# A nanobody against a Streptomyces carrier domain

The nanobody covered a largely helical patch on a carrier domain-containing protein from Streptomyces. Exposed leucines made much of this surface hydrophobic, with polar and charged side chains among and beside them.

Target sequence: MNAHTKLNNHTPGDATEAQGDGSAMQTEKSETALDGAALHQALAIATAQEREDIMRETVRTRLADILAPTVVDDDSNFLENGLTSLTALELTRNLMTLTDVEIPLVAILEYPTPAQLGHYLAEAYTAVNSGDGATA

Starting nanobody: QLQLVESGGGLVQPGGSLRLSCEASGFISNTLLTGWYRQAPGKQRELVAYITSRGYIFYADSVKGRFTISRDNAKNTVYLQMNSLRPEDTAIYYCAKLVAEGGEIFTDYWGKGTPVTVSS

Predicted complex (target, then binder):
Amino acid sequence: MNAHTKLNNHTPGDATEAQGDGSAMQTEKSETALDGAALHQALAIATAQEREDIMRETVRTRLADILAPTVVDDDSNFLENGLTSLTALELTRNLMTLTDVEIPLVAILEYPTPAQLGHYLAEAYTAVNSGDGATA
Amino acid sequence: QLQLVESGGGLVQPGGSLRLSCEASGFISNTLLTGWYRQAPGKQRELVAYITSRGYIFYADSVKGRFTISRDNAKNTVYLQMNSLRPEDTAIYYCAKLVAEGGEIFTDYWGKGTPVTVSS
Repeated sequence: MNAHTKLNNHTPGDATEAQGDGSAMQTEKSETALDGAALHQALAIATAQEREDIMRETVRTRLADILAPTVVDDDSNFLENGLTSLTALELTRNLMTLTDVEIPLVAILEYPTPAQLGHYLAEAYTAVNSGDGATA
Repeated sequence: QLQLVESGGGLVQPGGSLRLSCEASGFISNTLLTGWYRQAPGKQRELVAYITSRGYIFYADSVKGRFTISRDNAKNTVYLQMNSLRPEDTAIYYCAKLVAEGGEIFTDYWGKGTPVTVSS
């Protein structure tokens, strides 16, 4: 047997955990956030608490993607973990495209973690949309 | 054009203190934040502290309680008071400003760095 017991982690079956099979909310941890269309559908039917949870995970996932391979969690300060002005713009543009919420760069600086920015986004989303799917 | 000049670095014994200054000159409107970063030999540059235009202050855990960031807007200067210095604080310290240029154009400006050595 080879002394190299580490297997390449490229087996086709490992991708099955991130299925996103029409479920608006996943209970399992996922490295991929909801995409734009799925995100809008989830936000449209979400309660206030669910909206905050969705926004927080969206921020963390986008941040993790931009900062790879740096590991980040909900309390990771953006600048401390290596976000630059260019990648801060990338983060805000990604989040604005995904959520349709205006995000000035100053918000990144004053709410500088996924938990804090996610809360900001949830509040801003509610303000723009006047409520939780009540409007047609 | 914005220019940043750091000063106040040097050699100090463990437990000592230094005060770094970052003076900005030239066109300096629309500063969003001023920060201090450091880079030790063989390591990646890391954020130490920053202060935003609205006065929000962040400290890295490694320096919290020992370092204090402050600013004097009349002098266009941001300070880093470093107390209780340890050998692991040895690094080149860089001042950086994030500036809004207009629209969604943002530019990082960096000083040339000021070396700090904490050694017996």

Residues are numbered sequentially along each chain, without an antibody scheme. All structures and outcomes were computed rather than measured, so read every effect on binding as a prediction.

At the start, the nanobody's first binding loop, CDR1, lay against target Leu105 and Leu109. CDR2 reached from target Asn77, Leu79 and Glu80 to Leu109, Glu110 and Pro112, while CDR3 met target Ser85, Leu89, Arg93 and Leu105. Each mutant was compared with the parent sequence, meaning the best design up to that point.

## CDR3 beside the target's leucines

Consider phenylalanine 106 to leucine, which replaced a ring resting on target Leu89 and Leu105. It was predicted to improve binding, and the mutant became the parent sequence. In a shifted pose, the leucine kept both contacts and added target Ser85, while binder Tyr50 reached target Leu109. The smaller, branched side chain may have let the nanobody settle more comfortably than phenylalanine allowed.

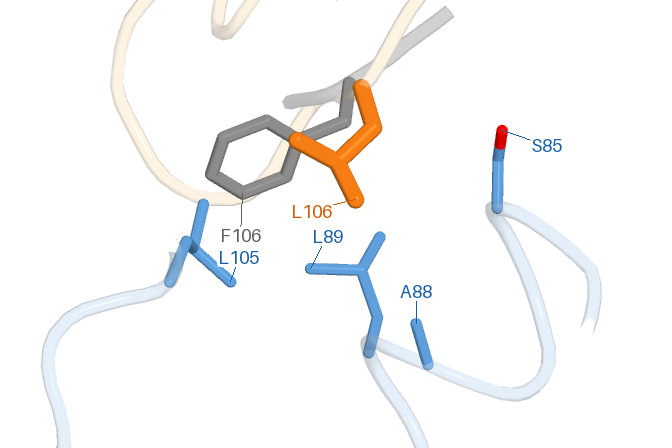
Phenylalanine 106 (old side chain, gray) to leucine (new, orange), with target Ser85, Ala88, Leu89 and Leu105 in blue. Here and below, any dashes link polar atoms that lie close in one sampled model; only those that persist from model to model count as bonds in the text.

Isoleucine 105 to glycine removed a neighboring binder side chain that had no lasting contact with the target. Taken alone, this mutant was expected to bind about as tightly as the parent sequence, which was retained. Glycine found no steady partner either, although binder Leu98 gained contact with target Ser85. In this pose, the isoleucine appeared dispensable.

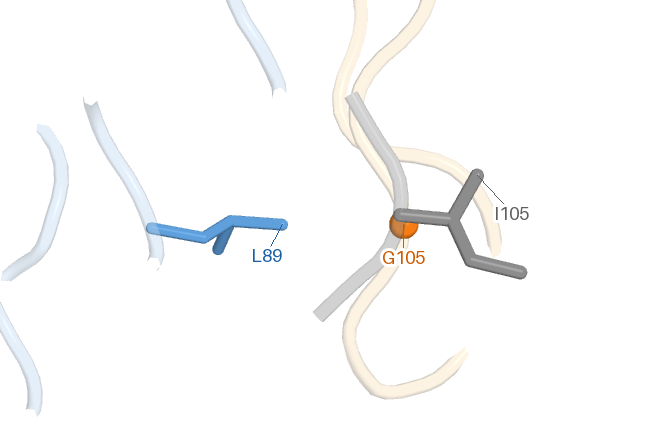
Isoleucine 105 to glycine near target Leu89, with the old binder laid onto the new pose.

## CDR2 around target Glu110

Tyrosine 56 to threonine replaced a ring that, in the current parent sequence, leaned on target Glu110. Should the binder carry this substitution, the prediction ran, its affinity would rise, and the mutant became the parent sequence. Threonine hydrogen-bonded to Glu110 and the pose shifted again. Binder Leu33 reached target Leu79, while binder Tyr50 gave up its packing and backbone hydrogen bond with target Leu109 for a hydrogen bond to target Asn77. A short side chain bearing a hydroxyl probably suited the glutamate's carboxylate, though the wider rearrangement may also have helped.

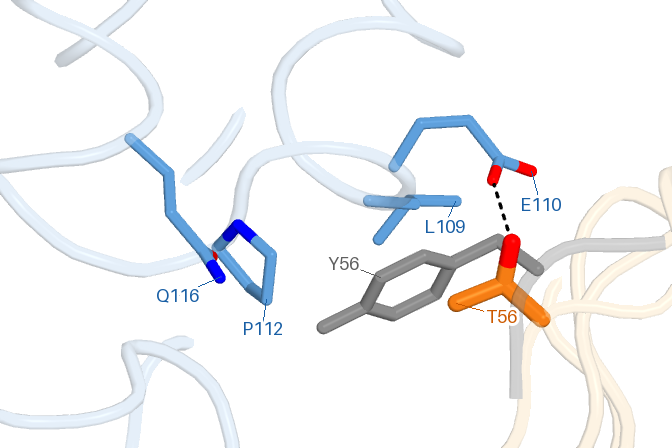
Tyrosine 56 to threonine, with target Leu109, Glu110, Pro112 and Gln116.

Consider next arginine 54 to aspartate, at another position that lay against target Glu110. Predicted binding was far worse, and the substitution was dropped. The mutant could not be placed reliably on the target, so its contacts were unknown. A likely cause was repulsion, since a negative charge had replaced a positive one beside a glutamate.

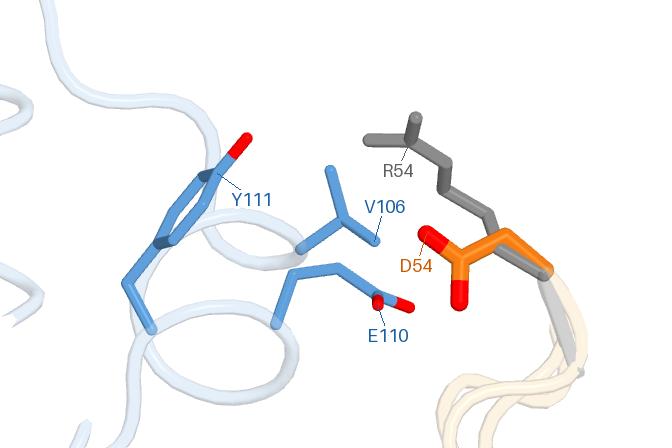
Arginine 54 to aspartate, laid onto the earlier design's pose, with target Val106, Glu110 and Tyr111.

## CDR3 and the loops alongside it

Isoleucine 105 to glycine was tried again, now with binder Thr56 present and the isoleucine still lacking a steady partner. Taken alone, it was predicted to leave the nanobody binding far less tightly than the parent sequence, and it was set aside. The glycine only grazed target Leu105, so the contacts did not explain the loss. Added loop flexibility may have mattered more in this pose. A substitution tolerated in one background had proved costly in another.

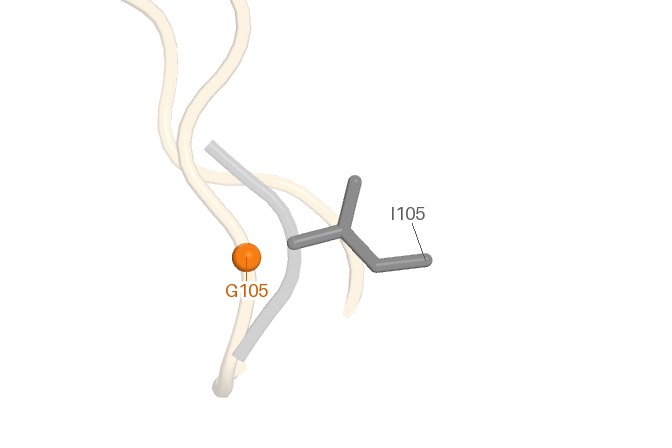
Isoleucine 105 to glycine, with no target residue close enough to be drawn.

One mutant combined threonine 56 to glycine, phenylalanine 58 to asparagine and glutamate 104 to glutamine. The threonine had hydrogen-bonded to target Glu110, the phenylalanine had covered target Asn77 and Glu80, and the glutamate had brushed target Leu89. Were the binder to carry all three, its affinity was expected to fall sharply, and none was kept. No dependable pose emerged. Losing a hydroxyl and a ring together could have loosened CDR2, but no single substitution could be blamed.

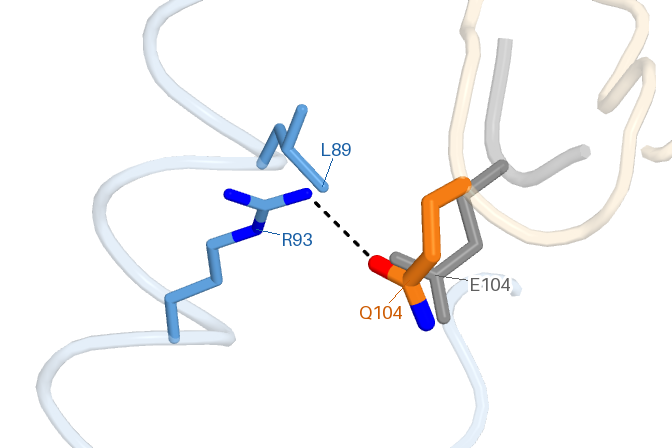
Glutamate 104 to glutamine, with target Leu89 and Arg93.

Consider together isoleucine 28 to threonine, phenylalanine 58 to tyrosine and leucine 106 to tryptophan. The CDR1 isoleucine had no stable contact, the phenylalanine lay on target Asn77 and Glu80, and the leucine touched target Ser85, Leu89 and Leu105. The combination improved predicted binding and became the parent sequence.

Binder Thr28 remained without a steady partner, while Tyr58 kept the ring's contacts and added a hydrogen bond to target Glu80. Binder Trp106 spread across target Leu79, Thr84, Ser85, Ala88, Leu105 and Leu109, with a backbone hydrogen bond to Ser85. Binder Leu32, Leu98 and Ile105 gained contact with target Leu105, Leu79 and Leu89, respectively, although binder Asp108 lost its hydrogen bond to Ser85. Both the broad indole ring and the tyrosine hydroxyl were plausible contributors, but this mutant could not separate them.

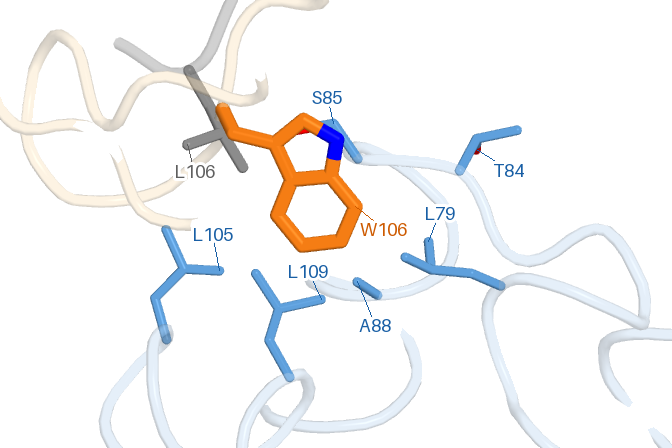
Leucine 106 to tryptophan, with the old binder laid onto the new pose, among target Leu79, Thr84, Ser85, Ala88, Leu105 and Leu109.

Tryptophan 106 to histidine replaced the indole that stretched from target Leu79 and Ser85 to Leu105 and Leu109. Taken alone, this mutant was computed to bind far less tightly than the parent sequence, so tryptophan stayed. Histidine touched only target Leu89 and Leu105. Binder Leu98 and Asp108 picked up target Ser85, but Leu98 lost target Leu79 and binder Ile105 lost target Leu89. The smaller, more polar ring probably covered this hydrophobic surface poorly.

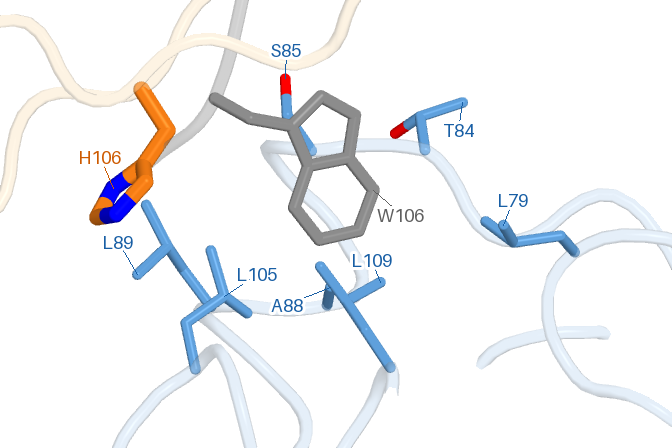
Tryptophan 106 to histidine, with target residues including Leu79, Ser85, Leu89, Leu105 and Leu109.

## The surface around target Leu109 and Glu110

Leucine 33 to tyrosine, threonine 52 to alanine and glycine 103 to asparagine came together. The leucine had rested on target Leu79 and Leu109, the threonine had packed against and hydrogen-bonded to target Glu110, and the glycine had skimmed target Leu105. Should the binder carry this set, the models indicated, its affinity would drop steeply, so the parent sequence stood.

Binder Tyr33 and Asn103 kept their predecessors' partners, whereas Ala52 only brushed target Leu109 and Glu110. Binder Tyr50 swung from target Asn77 back to Leu109, and binder Leu32 and Leu98 lost target Leu109 and Leu79, respectively. The missing hydroxyl at 52 or crowding at 33 could have been responsible, but neither was isolated.

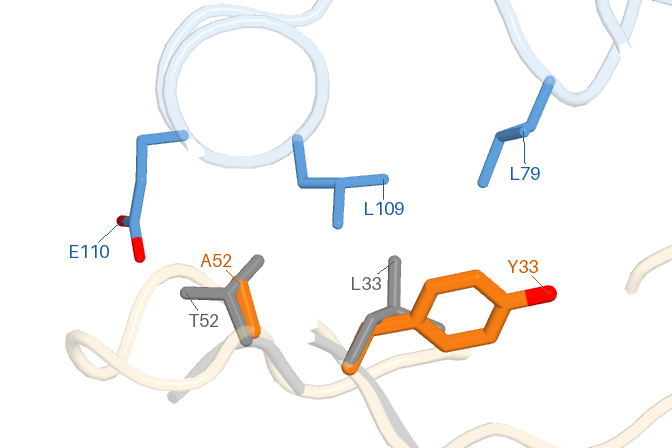
Leucine 33 to tyrosine and threonine 52 to alanine, with the old binder laid onto the new pose, beside target Leu79, Leu109 and Glu110.

Consider tryptophan 106 to phenylalanine, which put the starting residue in place of the indole spanning target Leu79, Ser85, Leu109 and their neighbors. It greatly worsened predicted binding and was not kept. Phenylalanine reached only target Leu105, and binder Ile105 lost target Leu89. Since leucine had earlier outranked phenylalanine, neither size nor aromaticity alone explained this position. Tryptophan's particular shape seemed to matter.

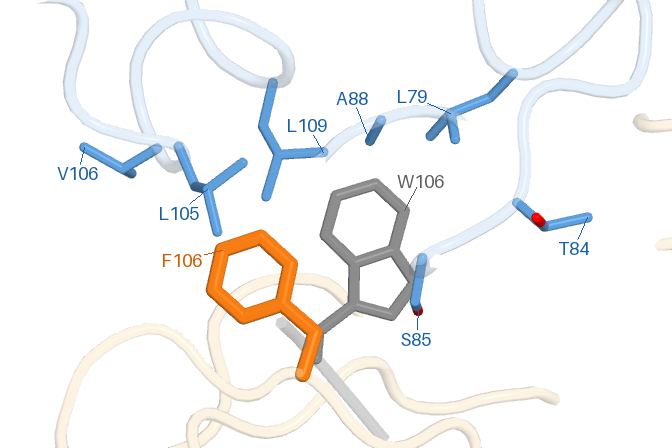
Tryptophan 106 to phenylalanine, with target residues including Leu79, Ser85, Ala88, Leu105 and Leu109.

Threonine 52 to tyrosine changed a residue that both touched and hydrogen-bonded to target Glu110. On its own, it gave a mutant expected to bind far more weakly than the parent sequence, and it was discarded. The ring lay against target Leu109 and Glu110 without the hydrogen bond. Binder Leu32, Arg54 and Ile105 lost target Leu105, Glu110 and Leu89, respectively. Tyrosine probably held its hydroxyl too far out, and its bulk may have disturbed the surrounding fit.

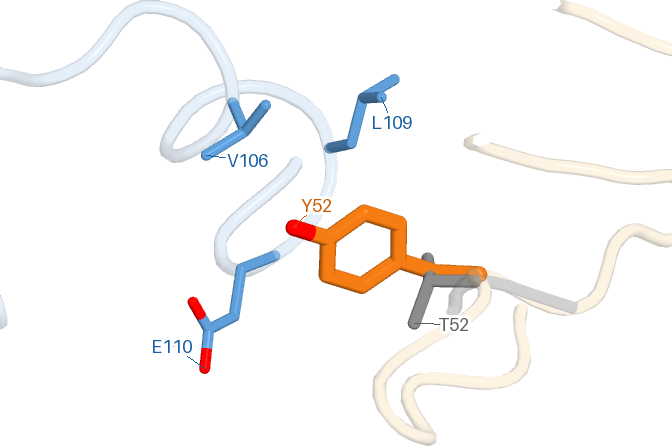
Threonine 52 to tyrosine, with target Val106, Leu109 and Glu110.

Arginine 54 to aspartate recurred in this parent sequence, where the arginine still lay along target Glu110. Were the binder to carry it, affinity was predicted to fall a long way, so arginine remained. Again there was no trustworthy pose. The same result in two backgrounds supported the inference that a carboxylate was unwelcome beside Glu110.

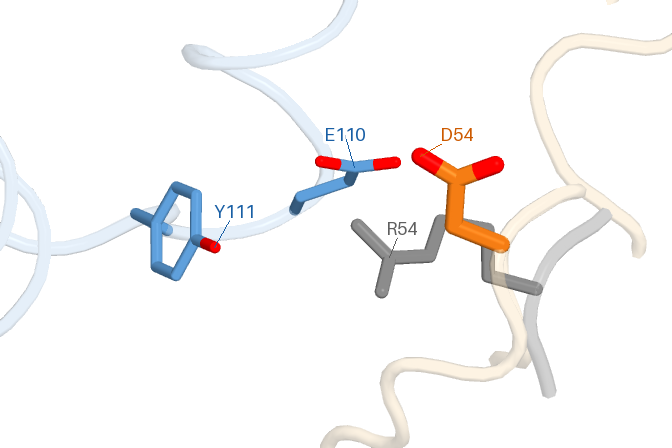
Arginine 54 to aspartate, with target Glu110 and Tyr111.

## The stretch from target Asn77 to Leu89

Consider leucine 98 to isoleucine, isoleucine 105 to asparagine and tryptophan 106 to phenylalanine, all in CDR3. Binder Leu98 had touched target Leu79 and Leu109, Ile105 had touched target Leu89, and Trp106 had covered the broad patch around target Ser85. Modeled binding was far worse, and the parent sequence was retained. The mutant had no convincing placement. Phenylalanine at 106 had already been costly by itself, so the effects of the other substitutions remained uncertain.

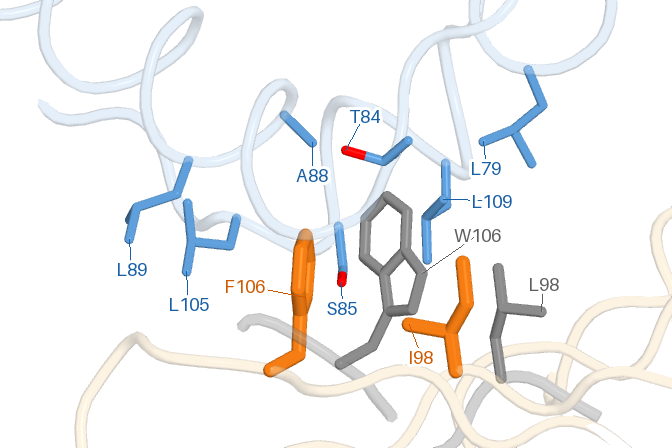
Tryptophan 106 to phenylalanine and leucine 98 to isoleucine, with target residues including Leu79, Ser85, Leu89, Leu105 and Leu109.

Tyrosine 58 to asparagine replaced a ring that covered target Asn77 and Glu80 and hydrogen-bonded to the latter. Taken alone, this mutant was predicted to bind less tightly than the parent sequence, and it was not carried forward. Asparagine formed a hydrogen bond to target Asn77 but lost the packing and the link to Glu80. A small polar group apparently could not replace ring and hydroxyl together.

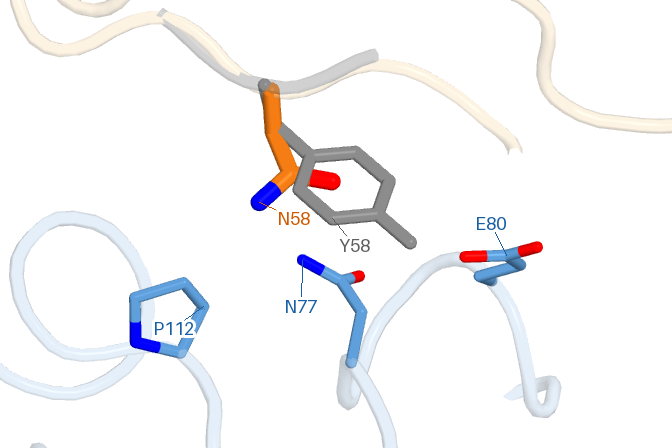
Tyrosine 58 to asparagine, with target Asn77, Glu80 and Pro112.

Isoleucine 105 to tyrosine altered a side chain that now rested on target Leu89. Should the binder carry it, the calculation suggested, its affinity would hold roughly steady, and the parent sequence stayed unchanged. Tyrosine made only glancing contact with target Ser85 and Leu105. The Leu89 contact therefore seemed inessential, at least with another large side chain in place.

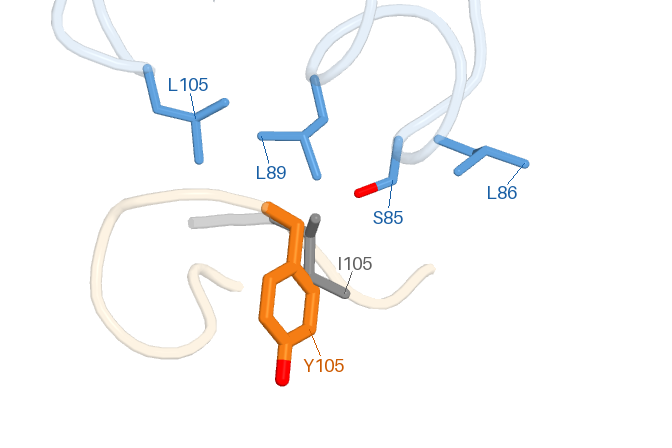
Isoleucine 105 to tyrosine, with target Ser85, Leu86, Leu89 and Leu105.

Consider leucine 33 to tryptophan, where CDR1 met target Leu79 and Leu109. It was predicted to worsen binding greatly, and leucine was kept. No reliable pose was found, leaving no contacts to interpret. The indole may have been too large for the space, which would also fit the poor showing of the mutant containing Tyr33.

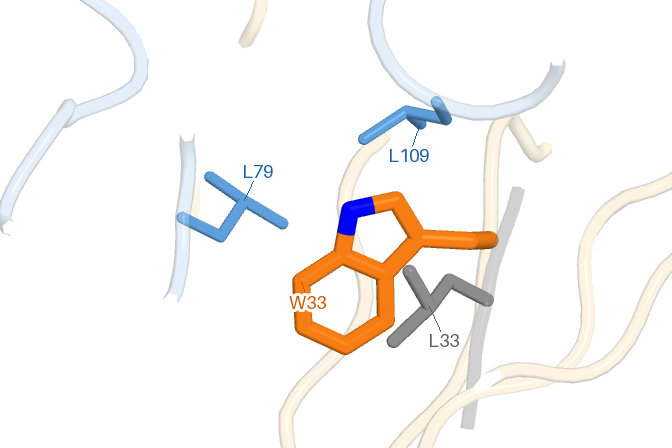
Leucine 33 to tryptophan, with target Leu79 and Leu109.

## The whole interface

The best design differed from the start by isoleucine 28 to threonine, tyrosine 56 to threonine, phenylalanine 58 to tyrosine and phenylalanine 106 to tryptophan. Its predicted binding ranked far above that of the starting nanobody, and its interface was modeled with confidence.

Final nanobody: QLQLVESGGGLVQPGGSLRLSCEASGFTSNTLLTGWYRQAPGKQRELVAYITSRGTIYYADSVKGRFTISRDNAKNTVYLQMNSLRPEDTAIYYCAKLVAEGGEIWTDYWGKGTPVTVSS

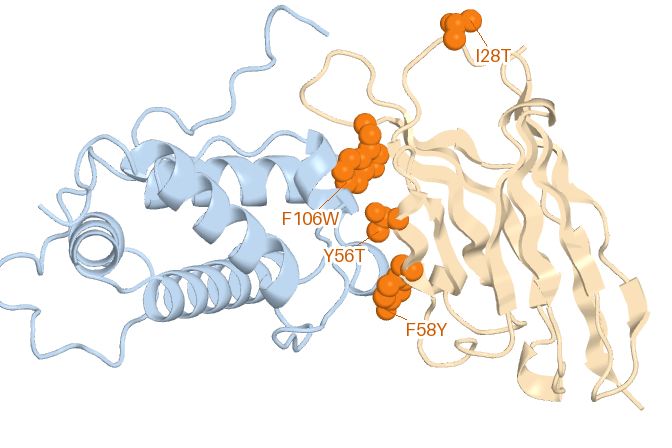
The whole final complex, with the target in pale blue, the binder in pale orange and the side chains that differ from the start as orange spheres.

The predictions favored a binder that covered the target's leucine-rich surface with tryptophan at 106, supported by leucines at 32, 33 and 98. Around target Glu110 they favored short hydrogen-bond donors, threonines at 52 and 56, alongside arginine at 54. Over target Asn77 and Glu80 they favored an aromatic ring at 58, with tyrosine also supplying a hydrogen bond. Binder Thr28 had no demonstrated role, and binder position 105 accepted isoleucine or tyrosine, although glycine was risky there.

The choices to avoid in the binder, by the same predictions, were aspartate at 54, bulky rings at 33 or 52, asparagine at 58, and histidine or phenylalanine in place of Trp106.